Biochemist: The target is a TusA family sulfurtransferase from an Actinomycetota bacterium: MSQSSEAEEVVIDARGLVCPHPVIALAQAANRAEPGSRLVLLADDPVATTDVPAWCRMREAQLLEVDRRPDHWRFVVSTTRPEGR

The starting minibinder is: SEEDALRIFAIFLDFLIEGYEKADISEARKAYEKLVRLAKEKGYYELEEMIKRTFERFVKLVKKKKAQ

Folding the sequences together gives this model.
């Protein structure tokens, strides 16, 4: 069957959690993910709209999407990292 | 400025992530004390409040992790 995705999506459901827990969960998932993976964080704590960009900036990760949903936020983050430069 | 406050909070979060991973709050506590003071000195009162509330929750998270 079709299992040909080269870039995996890892979903981190952090709804119901408050800062700093969602960004800690994101960081742990990023640490386990292969380079180039997409991490999808679901969070309903509005502080995540501050935490996630801050984390991306510190880790040189790319914040690809920020989607506002009726009862949560959806963040799509890429762990793509150039070879150390 | 808003950018400056965001940078300070990002530094704080990095200490929390590291401390949670190691199940050790000591370095995060030191960072907390310095960054709360810095936020006060810069007049960033909303940042100060966020740092305080975030640190309280962080301590509880580490405690829960250690209990596992």
């Amino acid at each position: 069957m079709s299992q040909s995705s080269e870039a995996e999506e890892v979903v981190i459901d952090a709804r119901g959690l408050v800062c700093p827990h969602p960004v800690i969960a994101l960081a742990q998932a990023a640490n386990r993910a292969e380079p180039g993976s997409r991490l999808v964080l679901l969070a309903d704590d509005p502080v995540a709209t501050t935490d996630v960009p801050a984390w991306c900036r510190m880790r040189e990760a790319q914040l690809l999407e920020v989607d506002r949903r009726p009862d949560h936020w959806r963040f799509v983050v890429s762990t793509t990292r150039p070879e150390g430069r | 400025s808003e950018e400056d406050a965001l940078r300070i909070f990002a530094i704080f979060l990095d200490f929390l992530i590291e401390g949670y991973e190691k199940a050790d709050i000591s370095e995060a506590r030191k960072a907390y004390e310095k960054l709360v003071r810095l936020a006060k000195e810069k007049g960033y009162y909303e940042l100060e409040e966020m740092i305080k509330r975030t640190f309280e929750r962080f301590v509880k998270l580490v405690k829960k992790k250690k209990a596992q």

Every structure and binding outcome here comes from prediction, not measurement.

The first trial changes binder Ala10 to Phe, Thr54 to Trp, Arg57 to Met and Phe58 to Arg. What happens?

Structural biologist: Ala10 rests against target Ala54 and Met58, while Thr54, Arg57 and, marginally, Phe58 meet the target's Val18–Pro20 loop. Predicted binding is weaker, with no reliable placement of the binder. The bulky rings may crowd the interface, but no edit can be singled out.

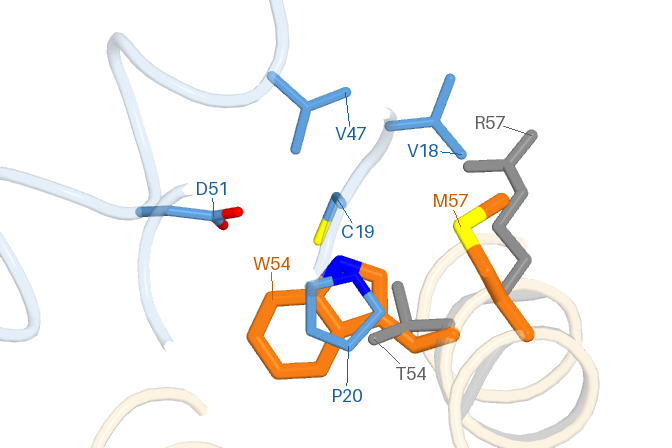
Thr54 to Trp and Arg57 to Met, overlaid on the earlier pose, with old side chains gray, new ones orange, and target Val18, Cys19 and Pro20 blue. Here and below, any dashes link polar atoms that lie close in one sampled model; the discussion ignores those that don't recur across predictions.

Biochemist: What about Ile17 to Met, in the binder's first helix?

Structural biologist: Ile17 touches target Ala27 and Trp55. The edit is a predicted loss and leaves the pose uncertain. This hydrophobic patch may prefer a branched, less flexible side chain.

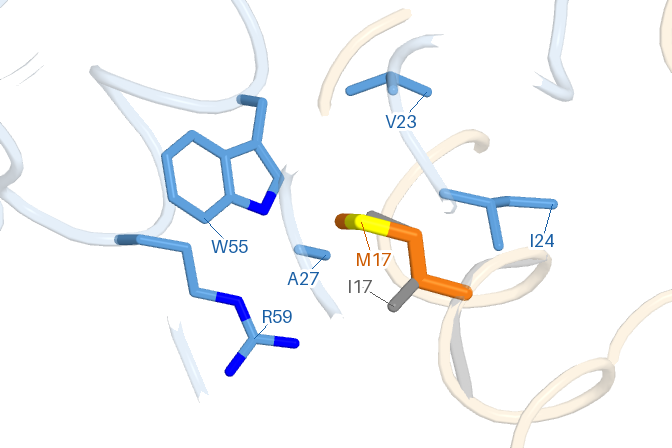
Ile17 to Met, overlaid on the earlier pose near target Ala27 and Trp55.

Biochemist: And Leu13 to Arg, one turn earlier?

Structural biologist: Leu13 lies against target Asp51. Arginine is expected to reduce affinity, and no convincing pose emerges. Burying a long, charged side chain probably costs more than pairing with that aspartate could repay.

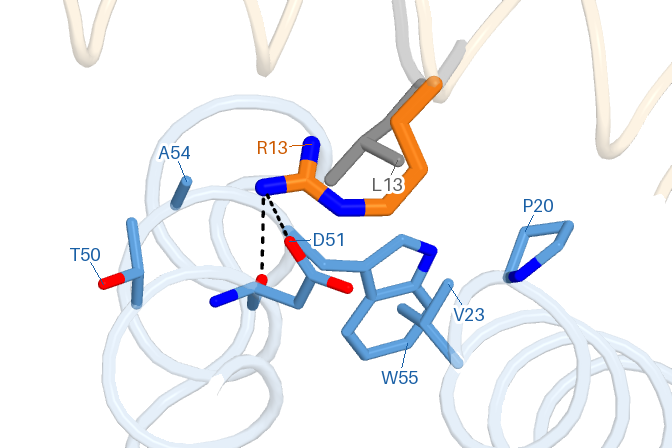
Leu13 to Arg, near target Val23, Asp51 and Trp55.

Biochemist: How do binder Glu3 to Gln, Ala10 to Val, Asp14 to Tyr and Thr54 to Phe fare together?

Structural biologist: Glu3 and Asp14 form salt bridges with target Arg57 and Arg59, respectively. Ala10 meets target Ala54 and Met58, and Thr54 meets target Cys19 and Pro20. Predicted binding is reduced. Without a dependable pose, lost charges and added bulk both remain plausible causes.

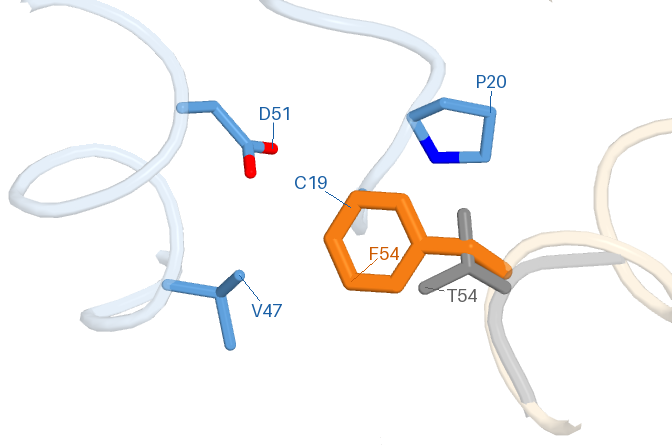
Thr54 to Phe, overlaid on the earlier pose near target Cys19 and Pro20.

Biochemist: What does Leu6 to Glu do in the binder's first helix?

Structural biologist: Leu6 only grazes target Thr50 and Ala54. The edit brings a predicted gain, making this the running best. Glu6 contacts target Ala54 and forms a salt bridge with target Arg57, apparently putting an underused position to work.

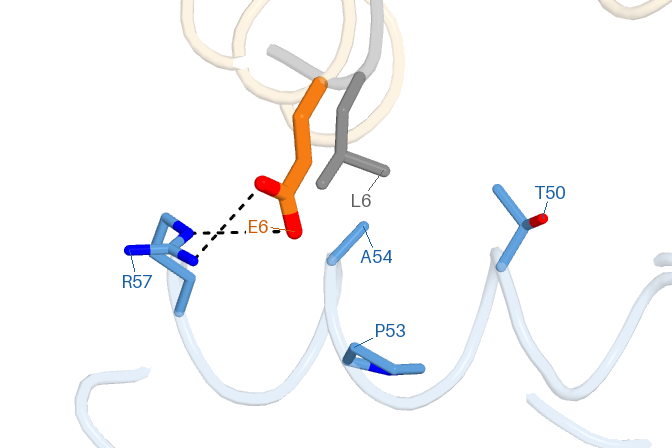
Leu6 to Glu, near target Ala54 and Arg57.

Biochemist: And Leu61 to Phe, in the binder's third helix?

Structural biologist: Leu61 now leans on target His21. Phenylalanine is predicted to diminish binding. It reaches target Pro20 as well as His21, so the contacts don't explain the loss.

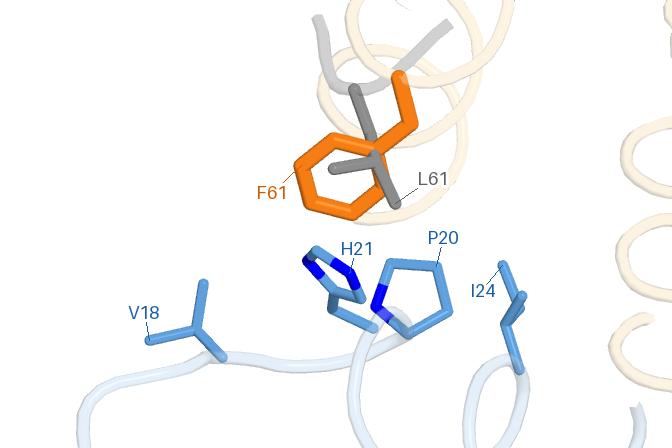
Leu61 to Phe, near target Pro20 and His21.

Biochemist: What about Leu61 to Tyr?

Structural biologist: Replacing the same leucine beside target His21 gives a large predicted loss, and the binder's placement becomes uncertain. Both rings may fit poorly, with tyrosine's hydroxyl perhaps adding a burial penalty.

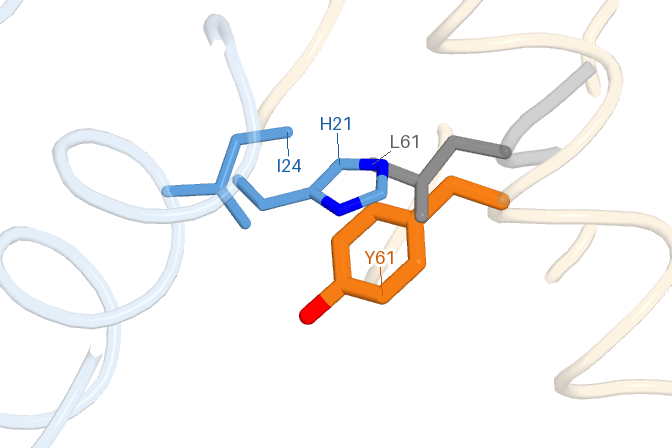
Leu61 to Tyr, near target His21 and Ile24.

Biochemist: How does binder Arg57 to Asn fare?

Structural biologist: This third-helix arginine touches target Val18. Predicted binding is improved, and the edit is kept. Asn57 retains that contact and hydrogen-bonds to the backbone of target Cys19, suggesting that a short amide suits this loop.

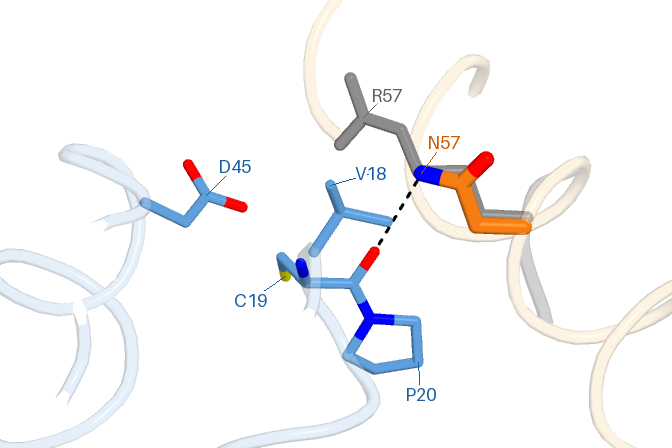
Binder Arg57 to Asn, near target Val18 and Cys19.

Biochemist: What follows from binder Asp14 to Met, Tyr20 to Phe, Glu21 to Leu and Asn57 to Lys?

Structural biologist: Asp14 touches target Met58 and pairs with target Arg59, and Tyr20 meets target Ile24 and Gln28. Glu21 has no steady partner, while Asn57 holds the target loop. Predicted binding is weaker. Met14 adds target Trp55, and Leu21 takes over target Gln28 from position 20. However, the backbone hydrogen bond and the salt bridges from binder positions 6 and 14 disappear, which may outweigh the new packing.

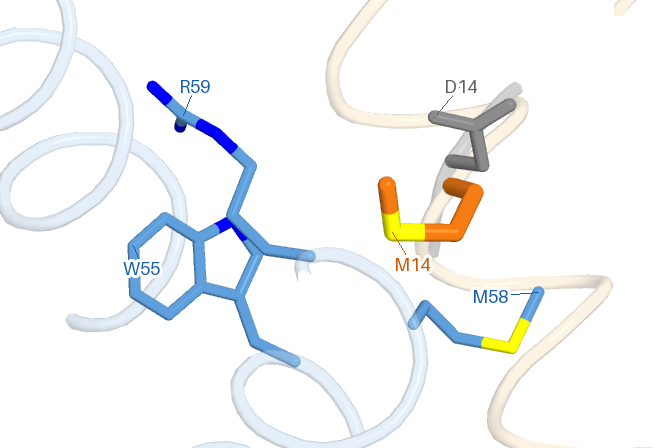
Asp14 to Met, near target Trp55, Met58 and Arg59.

Biochemist: And binder Glu6 to Val, Phe9 to Tyr, Asp14 to Glu and Leu61 to Arg?

Structural biologist: On the target, Glu6 engages Ala54 and Arg57, Phe9 meets Thr50 and Asp51, Asp14 meets Met58 and Arg59, and Leu61 meets His21. The set is expected to reduce affinity. Tyr9 gains a hydrogen bond to target Asp51, but positions 6 and 14 lose their salt bridges. That may be the greater cost, even though binder Glu3 now pairs with target Arg57.

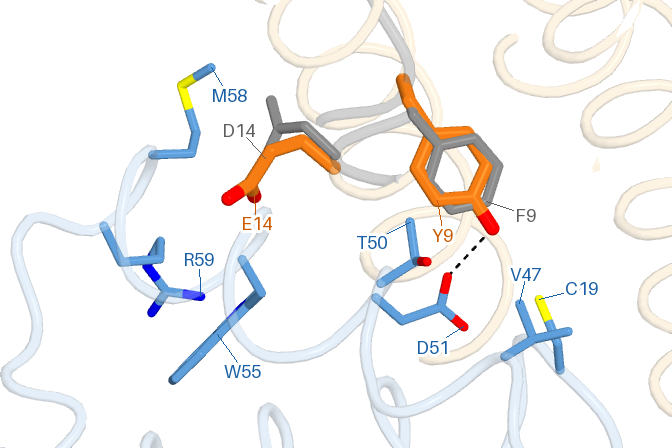
Phe9 to Tyr and Asp14 to Glu, near target Thr50, Asp51, Met58 and Arg59.

Biochemist: What about Met50 to Gln, in the binder's third helix?

Structural biologist: Met50 sits against target Val47 and Thr50. Predicted binding is essentially unchanged, so the running best stays. Gln50 keeps only the Val47 contact, and binder Phe9 also leaves target Thr50, suggesting those lost contacts matter little here.

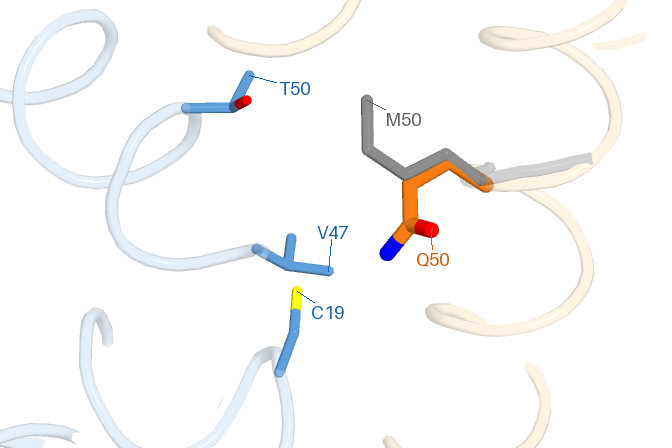
Met50 to Gln, near target Val47 and Thr50.

Biochemist: And binder Asn57 to Gly?

Structural biologist: Asn57 touches target Val18 and bonds to the Cys19 backbone. Predicted binding is much weaker. Glycine loses both interactions, merely brushing target Cys19 and Pro20, and may also loosen the binder's helix.

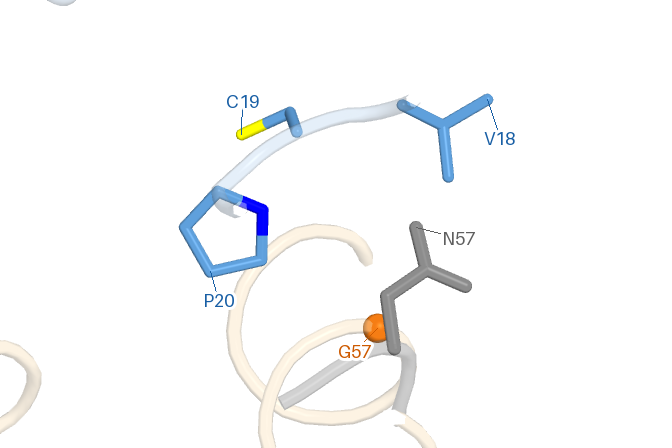
Asn57 to Gly, near target Val18, Cys19 and Pro20.

Biochemist: What does Phe9 to Leu do in the binder's first helix?

Structural biologist: Phe9 lies over target Thr50 and Asp51. The edit yields a large predicted gain and joins the running best. Leu9 meets target Thr50 and Ala54, so the smaller side chain probably nestles better against that helix. The gain comes despite binder Asp14 losing its salt bridge.

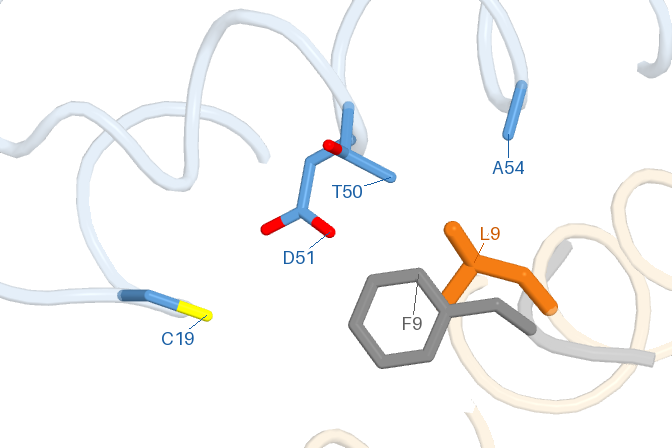
Phe9 to Leu, near target Thr50, Asp51 and Ala54.

Biochemist: How about binder Glu3 to Met, Asp14 to Lys, Leu38 to Lys and Met50 to Gln?

Structural biologist: Glu3 and Leu38 have no steady target partner here. Asp14 touches target Met58, and Met50 touches target Val47 and Thr50. The combination is predicted to boost binding, and all four edits carry forward. Lys14 stays against target Met58, while Gln50 keeps target Val47 and hydrogen-bonds to target Thr50 and Asp51. Binder Asp4 also pairs with target Arg57. These polar contacts may help, but Gln50 alone made no difference earlier, so the credit stays with the group.

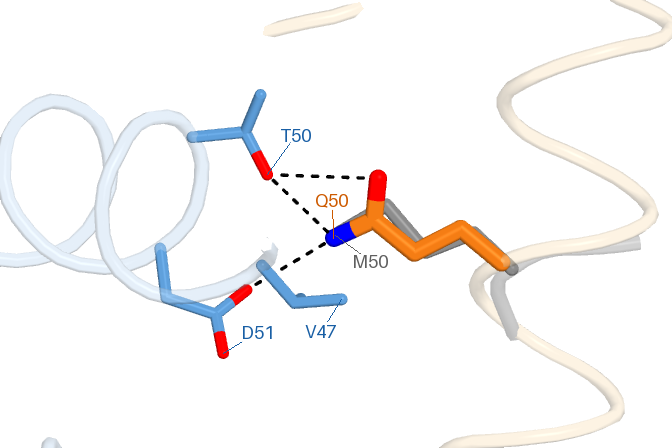
Met50 to Gln, near target Val47, Thr50 and Asp51.

Biochemist: What happens with binder Ala10 to Pro, Tyr20 to His, Asn57 to Tyr and Phe58 to Trp?

Structural biologist: Ala10 touches target Ala54, Tyr20 meets target Ile24 and Gln28, and Asn57 and Phe58 cover the target's Val18–Pro20 loop. Predicted binding is sharply reduced. The binder shifts, losing its hydrogen bond to target Cys19 and its contact with target Gln28. Proline may distort the first helix, and the larger rings may crowd the loop.

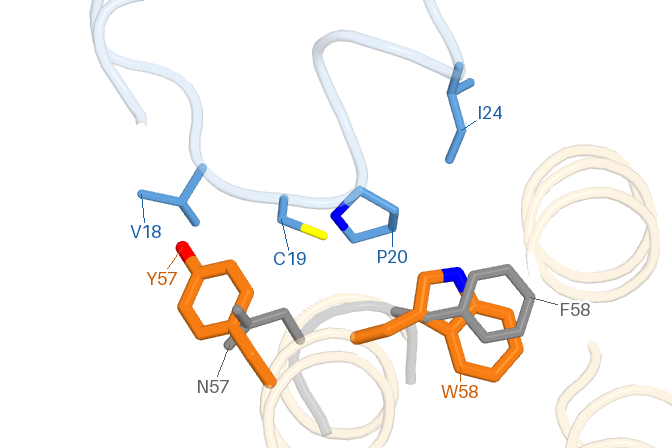
Asn57 to Tyr and Phe58 to Trp, near target Val18, Cys19 and Pro20.

Biochemist: And binder Ala10 to Ile?

Structural biologist: Ala10 rests on target Ala54. Predicted binding stays about level, so alanine remains. Ile10 also reaches target Met58, but binder Asp4 loses its salt bridge and Glu6 leaves target Ala54, possibly cancelling any benefit.

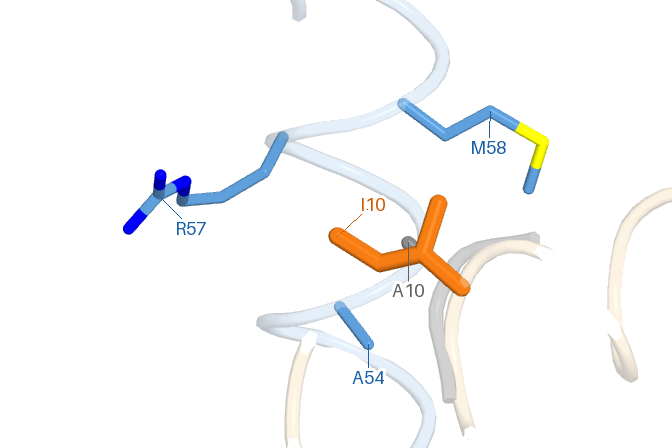
Ala10 to Ile, near target Ala54, Arg57 and Met58.

Biochemist: Which design is best overall?

Structural biologist: It combines Glu3 to Met, Leu6 to Glu, Phe9 to Leu, Asp14 to Lys, Leu38 to Lys, Met50 to Gln and Arg57 to Asn. Its interface is confidently modelled, and predicted binding is far stronger than at the start.

Its sequence is: SEMDAERILAIFLKFLIEGYEKADISEARKAYEKLVRKAKEKGYYELEEQIKRTFENFVKLVKKKKAQ

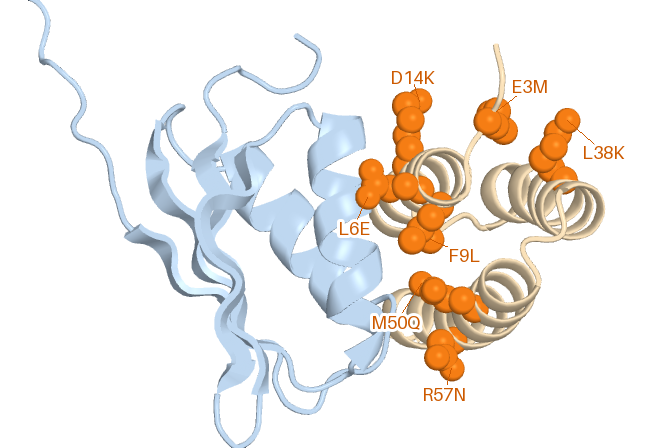
The final complex, with the target pale blue, the binder pale orange and side chains that differ from the start as orange spheres.

Biochemist: What does this target want from a binder?

Structural biologist: Along the binder's first helix, the predictions favor branched aliphatic side chains: Leu9 against target Thr50 and Ala54, Leu13 against target Val23 and Asp51, and Ile17 against target Ile24 and Ala27. Beside them, they favor an acid at position 6 facing target Arg57.

On the third helix, they favor Asn57 bonding to the target's Cys19 backbone and Leu61 against target His21. Binder Tyr20, Gln50, Thr54 and Phe58 fill out the interface, though their individual benefits are unproven, and position 10 accepts alanine or isoleucine.

The predictions argue against arginine at binder position 13, methionine at 17, glycine at 57, and phenylalanine or tyrosine at 61. Large rings at 54 also look unfavorable, although they appear only alongside other edits.